Designing a nanobody against the Pam3 gp18 domain

The target is a cyanophage baseplate Pam3 plug gp18 domain-containing protein from Negativicutes.

Target sequence: MLSIVPLSGVPNHTFTTTIYVDETNIKLTLTTTYNEIAGYWVLDIGDSEGTLLVTCIPLIPGYNILEQYAYLEIGAAYIVPKQKVQEVWPDYDTLTSNWYLIWGNTAGDDVS

Starting nanobody, numbered sequentially along the chain: EVQLVESGGGLVQAGGSLRLSCVASGITLRGNLLAWYRQPPGNERDWVATIYGGQGLSADSVKGRFTVSRDNAKNTLYLQMNSLEPEDTATYYCWDHGRFIWGQGTLVTVSS

In silico complex, binder last:
């Protein structure tokens, strides 16, 4: 089931969210940080206790940002535009105004 | 040559239904995150619905009325629109997240 994960536009912001992935509710601790040198936002993911599972995932559109982390069984996630955007990826001040973080099941194509 | 071509728009009375189609050529839609957006006259292009695998998600404004689906064999994305209201009047665009490309749009006009 796809869902929208609400983000804040505040760098170094940590929050918990519960996602429904592969018929299971999973509680995750998410931290968003803006990498000023690279020019994009990054995501750190921790478990329900806050123990880090994955760090420094670029929040860039065009791919499943969790693709190489399928072994964690925490789903698939995408950054997608809310509307037509001028930037190619979320910028410092456009992460929440112009982009959704969408989260779904680990298996991408479940139709035959 | 990569293209997305929308069709199925037209004039319909309030309470009616339409099914929009988006046929892809030059790319395979299977495995991609696909979406419908709409641009009401004089307004910004806004998100309507997203599909990833067999998982659909719709905006609150159309939830329960619009259903996104796809047919991988026909390389086609669909939007089934029911219980149409005049505020649904817009040009509807399909969008492919993997290639970051838009179709040309199809106009839907809902009269009272």
């Amino acid at each position: 089931m796809l869902s929208i994960v609400p983000l804040s536009g505040v760098p170094n912001h940590t929050f918990t969210t519960t996602i429904y992935v592969d018929e299971t509710n999973i509680k995750l601790t998410l931290t968003t940080t803006y990498n000023e040198i690279a020019g994009y936002w990054v995501l750190d993911i921790g478990d329900s206790e806050g123990t880090l599972l994955v760090t420094c995932i670029p929040l860039i559109p065009g791919y499943n940002i969790l693709e190489q982390y399928a072994y964690l069984e925490i789903g698939a996630a995408y950054i997608v535009p809310k509307q037509k955007v001028q930037e190619v990826w979320p910028d410092y001040d456009t992460l929440t105004s112009n982009w959704y973080l969408i989260w779904g099941n680990t298996a991408g194509d479940d139709v035959s | 040559e990569v293209q997305l071509v929308e069709s199925g728009g037209g004039l319909v009375q309030a309470g009616g239904s339409l099914r929009l189609s988006c046929v892809a050529s030059g790319i395979t839609l299977r495995g991609n995150l696909l979406a419908w957006y709409r641009q009401p006259p004089g307004n910004e292009r806004d998100w309507v619905a997203t599909i990833y695998g067999g998982q659909g998600l719709s905006a609150d404004s159309v939830k329960g009325r619009f259903t996104v689906s796809r047919d991988n064999a026909k390389n086609t994305l669909y939007l089934q629109m029911n219980s149409l209201e005049p505020e649904d009047t817009a040009t509807y665009y399909c969008w492919d997240h993997g290639r970051f490309i838009w179709g040309q749009g199809t106009l839907v006009t809902v009269s009272s």

All structures and outcomes described here are model predictions, not laboratory measurements.

The first step is R30G+L57N, and predicted affinity is far lower. The binder's R30 had formed a salt bridge with target D109, while its L57 lay against target L2, S3 and I4. The mutant cannot be placed reliably on the target, so its contacts are unknown. The starting design remains the parent.

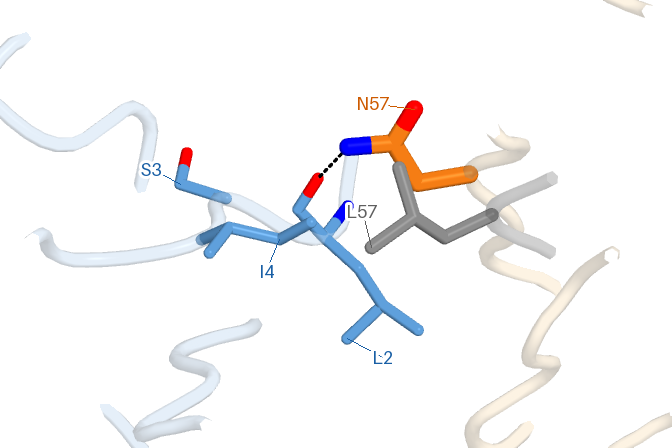
L57N beside target L2, S3 and I4, with the old side chain gray, the new one orange and target residues blue. Only one of the repeated predictions is pictured each time, with dashes for its possible hydrogen bonds; the discussion ignores those that don't recur across predictions.

R30G+Y52S+G98K is expected to be a much stronger binder and becomes the parent. In CDR2, S52 keeps tyrosine's contact with target L2 and hydrogen bond to Y78, but leaves A76. Binder K98 only grazes target G62, and the salt bridges from binder R30 and R70 to target D109 disappear. These contacts do not explain the gain, but tolerance of R30G suggests that L57N caused the earlier loss.

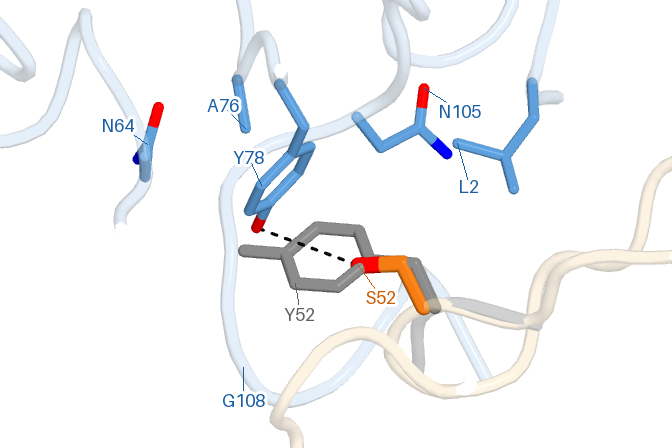
Y52S with target L2, A76 and Y78.

With Q55N+L57V, predicted affinity is much lower. Both CDR2 side chains shorten. N55 gains a hydrogen bond to target D109 but loses L2, G104 and N105, and V57 no longer reaches target S3. Reduced coverage of the target's N-terminus may be the cost.

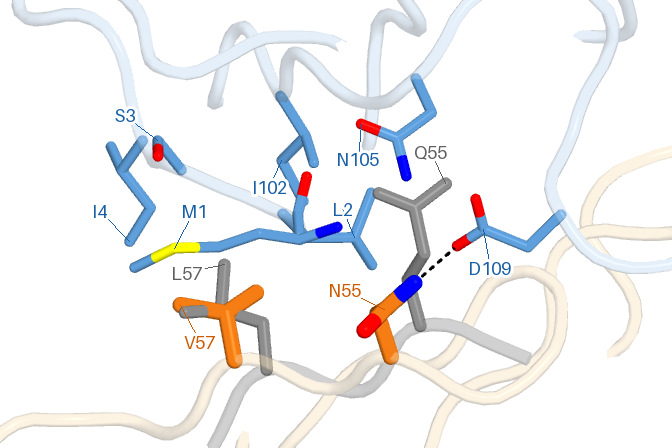
Q55N+L57V with target M1, L2, S3, I4, N105 and D109.

S52W+H97S gives higher predicted affinity and is carried forward. Tryptophan gives up serine's hydrogen bond but spreads across target L2, A76, Y78 and A107, a largely nonpolar surface suited to a broad ring. In CDR3, S97 loses histidine's packing around target P61 to Y63 and its bonds to the backbone of G62 and I79. The added burial plausibly outweighs this, though neither mutation is tested alone.

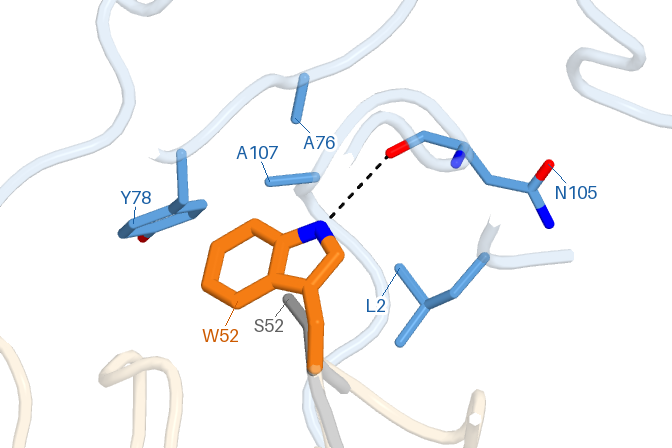
S52W with target L2, A76, Y78 and A107.

L33I+L57Y is expected to be a far weaker binder. In CDR1, I33 keeps target Y78 but loses V80, while binder Y57 moves off target S3, I4 and I102 toward M1. The nanobody shifts, and its framework W47 loses target I4 and a backbone bond with K82. Tyrosine may be too bulky for leucine's place.

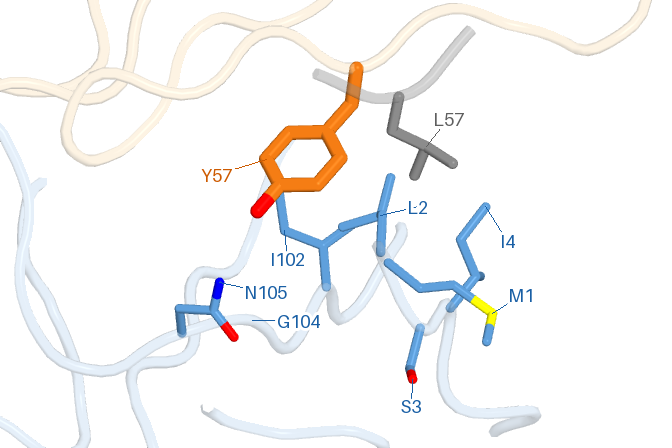
L57Y with target M1, L2, S3, I4 and I102.

Predicted affinity is about the same after G31N+W52L, so the parent stays. Binder position 31 loses its backbone hydrogen bond to target D110. Binder L52 still covers target L2 and Y78 but not A76 or A107, suggesting that a smaller hydrophobic residue can do much of tryptophan's work.

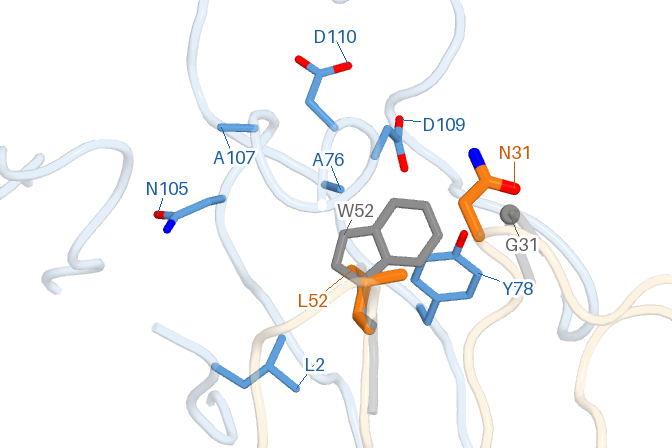
G31N+W52L with target L2, A76, Y78, A107 and D110.

T50S+G54S leaves predicted affinity essentially unchanged and is not kept. Without threonine's methyl group, binder S50 only brushes target I102, and S54 finds no lasting partner. Binder R70 and N72 engage target D109, perhaps offsetting the lost packing.

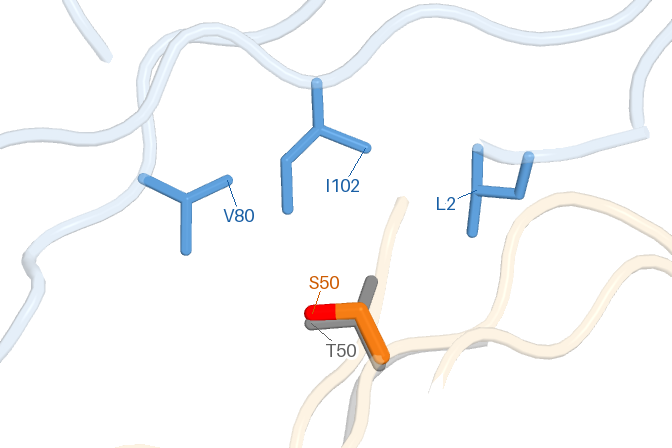
T50S with target L2, V80 and I102.

For G30S+F100Q, predicted affinity is again similar, and the parent stands. Binder S30 makes no stable contact. In CDR3, F100 had rested on target P61, P81, V85 and W99, whereas glutamine retains only P61. The contacts do not explain why leaving this hydrophobic patch costs so little.

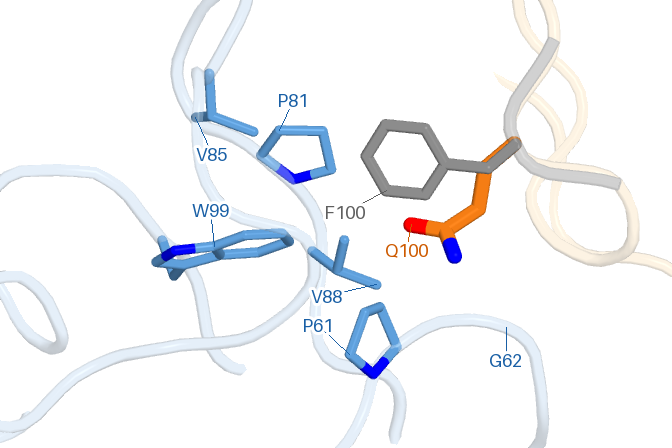
F100Q with target P61, P81, V85 and W99.

G30N+Q55D+W95I is expected to be a weaker binder. Binder N30 gains a hydrogen bond to the backbone of target D110, and D55 bonds to target N105 but leaves L2. In CDR3, I95 loses tryptophan's hold on target V80 and P81, and binder L33 also slips off V80. The new polar contacts probably cannot repay that nonpolar burial.

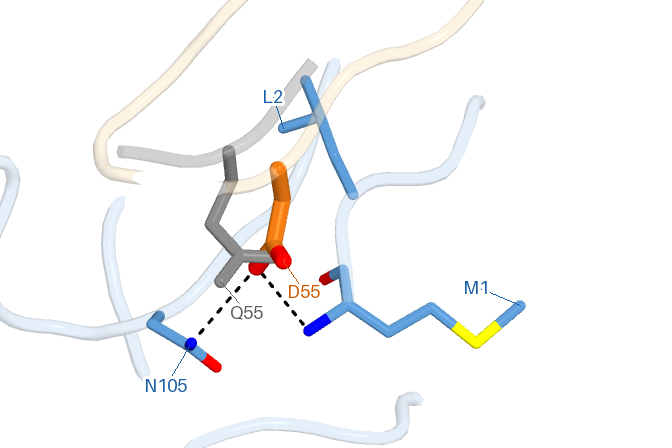
Q55D with target M1, L2 and N105.

Predicted affinity is higher with G30R+G54S, which becomes the parent. The restored binder R30 lies against target D109, bringing positive charge to an acidic loop, while S54 merely skims target G108. Binder W52 also gains target G104, and S97 settles against Y78. G54S brought no gain alongside T50S, which hints at arginine as the contributor without isolating it.

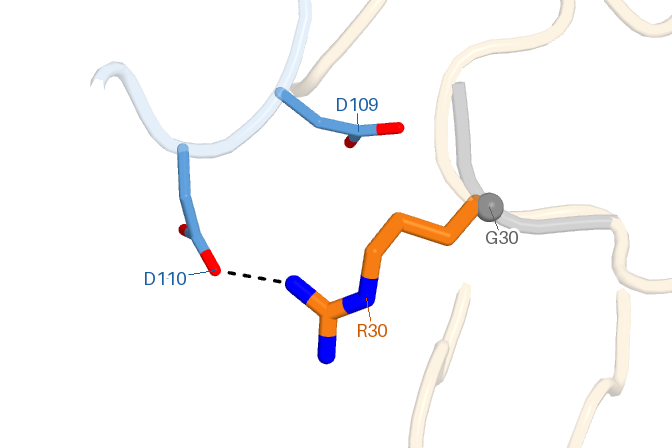
G30R with target D109 and D110.

L29P+G53D has lower predicted affinity. Binder position 29 has no lasting target contact either way. Binder D53 bonds to the backbone of target G108 but puts negative charge near D110, and W52 loses target G104 and its bond to the N105 backbone. Repulsion is a plausible cause, as is proline straining CDR1.

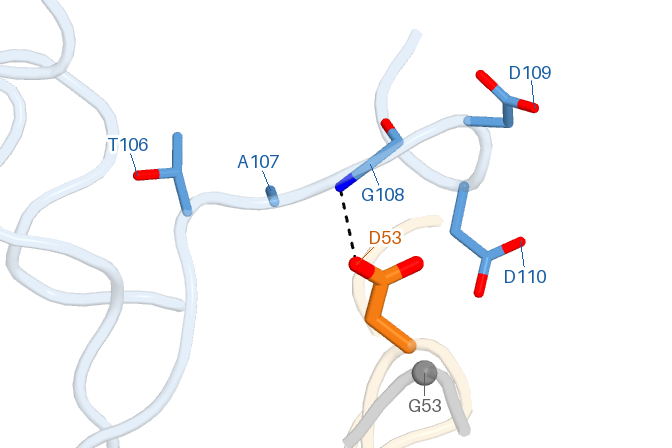
G53D with target G108, D109 and D110.

The next step, L57T+F100M, is expected to be a weaker binder. Binder T57 keeps target L2 but loses S3 and I4, while M100 holds target P61 and W99 and trades P81 and V85 for G62. Since glutamine was tolerated at position 100, the short, polar threonine is the likelier cause.

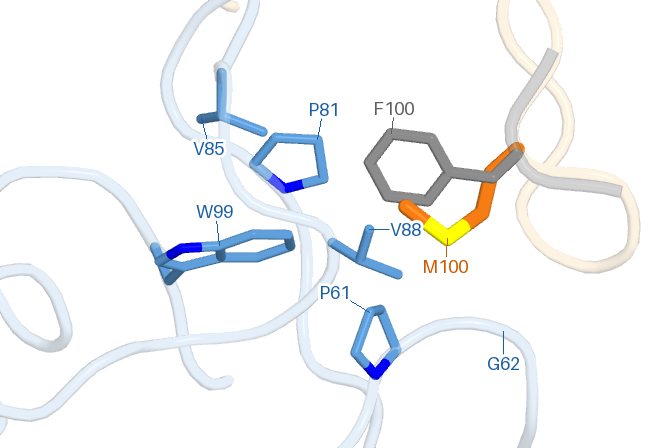
F100M with target P61, G62, P81, V85 and W99.

After L33A+L57G, predicted affinity is far lower. Binder A33 retains target Y78 but cannot reach V80, and G57 is left with only a glancing contact to target L2. Trimming both leucines probably leaves nonpolar target surface poorly covered.

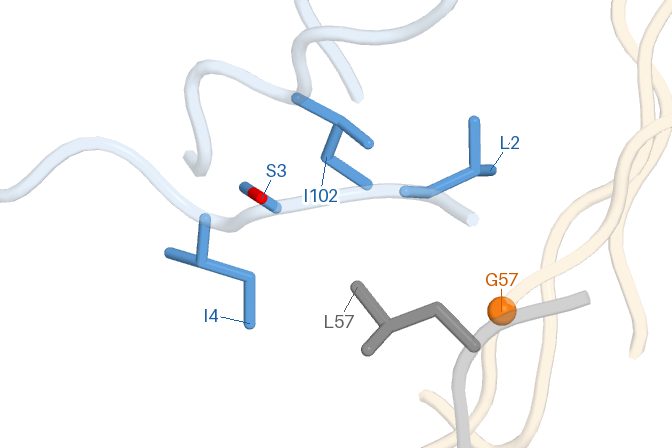
L57G with target L2, S3 and I4.

G53H+G56T is expected to bind about as strongly as the parent and is not adopted. Binder H53 meets target D110 without aspartate's negative charge, and T56, like glycine, only grazes target L2. Binder W52 loses target L2, G104 and N105 but gains a hydrogen bond to Y78, so the changes may balance.

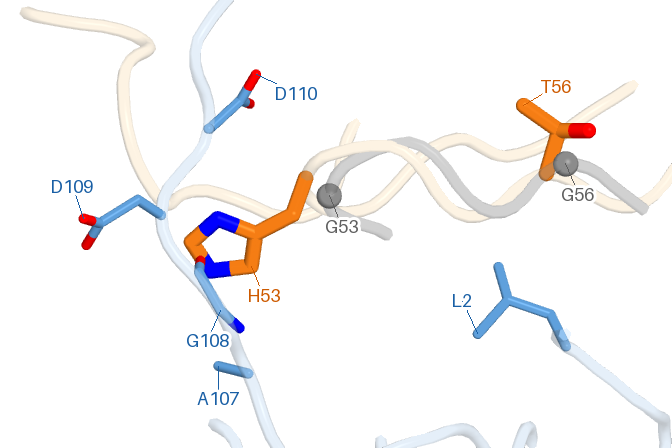
G53H+G56T with target L2, D109 and D110.

L29H+Q55W+F100Y is expected to be a much weaker binder. Binder H29 stays clear of the target. W55 touches target M1, N105 and G108 but loses L2 and glutamine's hydrogen bonds to the M1 and N105 backbone. Binder Y100 keeps target P81 and W99 but leaves P61 and V85. The lost bonds may matter, though the effects cannot be separated.

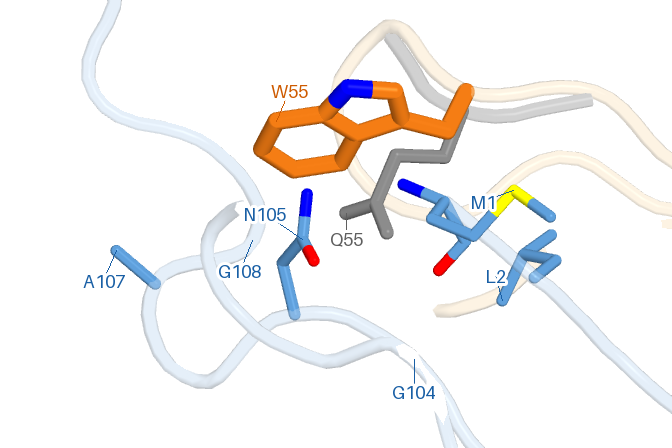
Q55W with target M1, L2, N105 and G108.

With W52P+F100M, predicted affinity is far lower. Binder P52 keeps only target L2 and Y78, nearby Q55 loses target L2 and N105, and M100 touches target P61 and V88 but not P81, V85 or W99. Serine and leucine were tolerated at position 52, so proline may harm by distorting CDR2 rather than by being small. Methionine may contribute too.

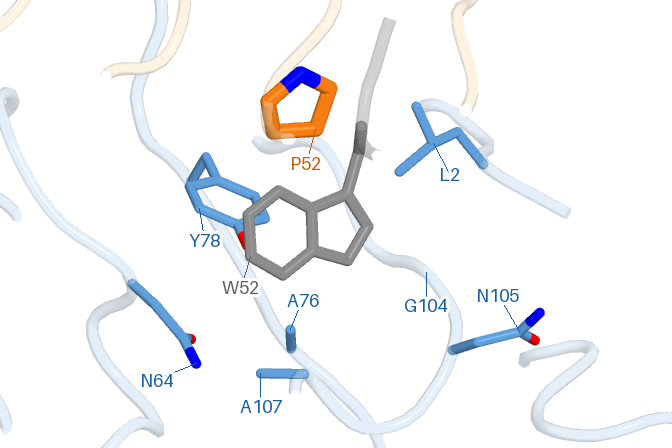
W52P with target L2, A76, Y78, G104, N105 and A107.

The best design is the parent produced by G30R+G54S. It differs from the start by Y52W+G54S+H97S+G98K and is expected to be a much stronger binder, with a confidently modelled interface.

Final sequence: EVQLVESGGGLVQAGGSLRLSCVASGITLRGNLLAWYRQPPGNERDWVATIWGSQGLSADSVKGRFTVSRDNAKNTLYLQMNSLEPEDTATYYCWDSKRFIWGQGTLVTVSS

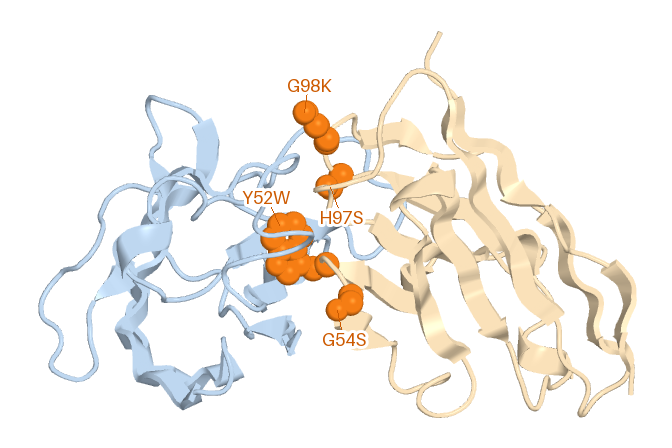
The final complex, with the target pale blue, the binder pale orange and side chains that differ from the start as orange spheres.

The predictions favor a binder that covers the target's nonpolar surface with well-fitting side chains. The clearest preference is leucine at position 57, against target L2, S3 and I4: every replacement came with lower predicted affinity, though always alongside another mutation. Binder L33 over target Y78 and V80, W95 over V80 and P81, and Q55 reaching the M1 and N105 backbone also appear worth keeping. Framework Y37 and W47, never varied, contact target P81 and the I4, K82 and Y100 region, respectively.

At binder position 52, tryptophan covers the target broadly around L2 and Y78, although leucine serves comparably. Binder F100 suits the patch around target P61 and W99 but seems dispensable. Near target D109 and D110, the predictions lean toward neutral or positive side chains, such as the helpful-looking but nonessential R30. They argue against acidic residues beside that loop, proline at position 52, and either shrinking or enlarging binder residues 55 and 57.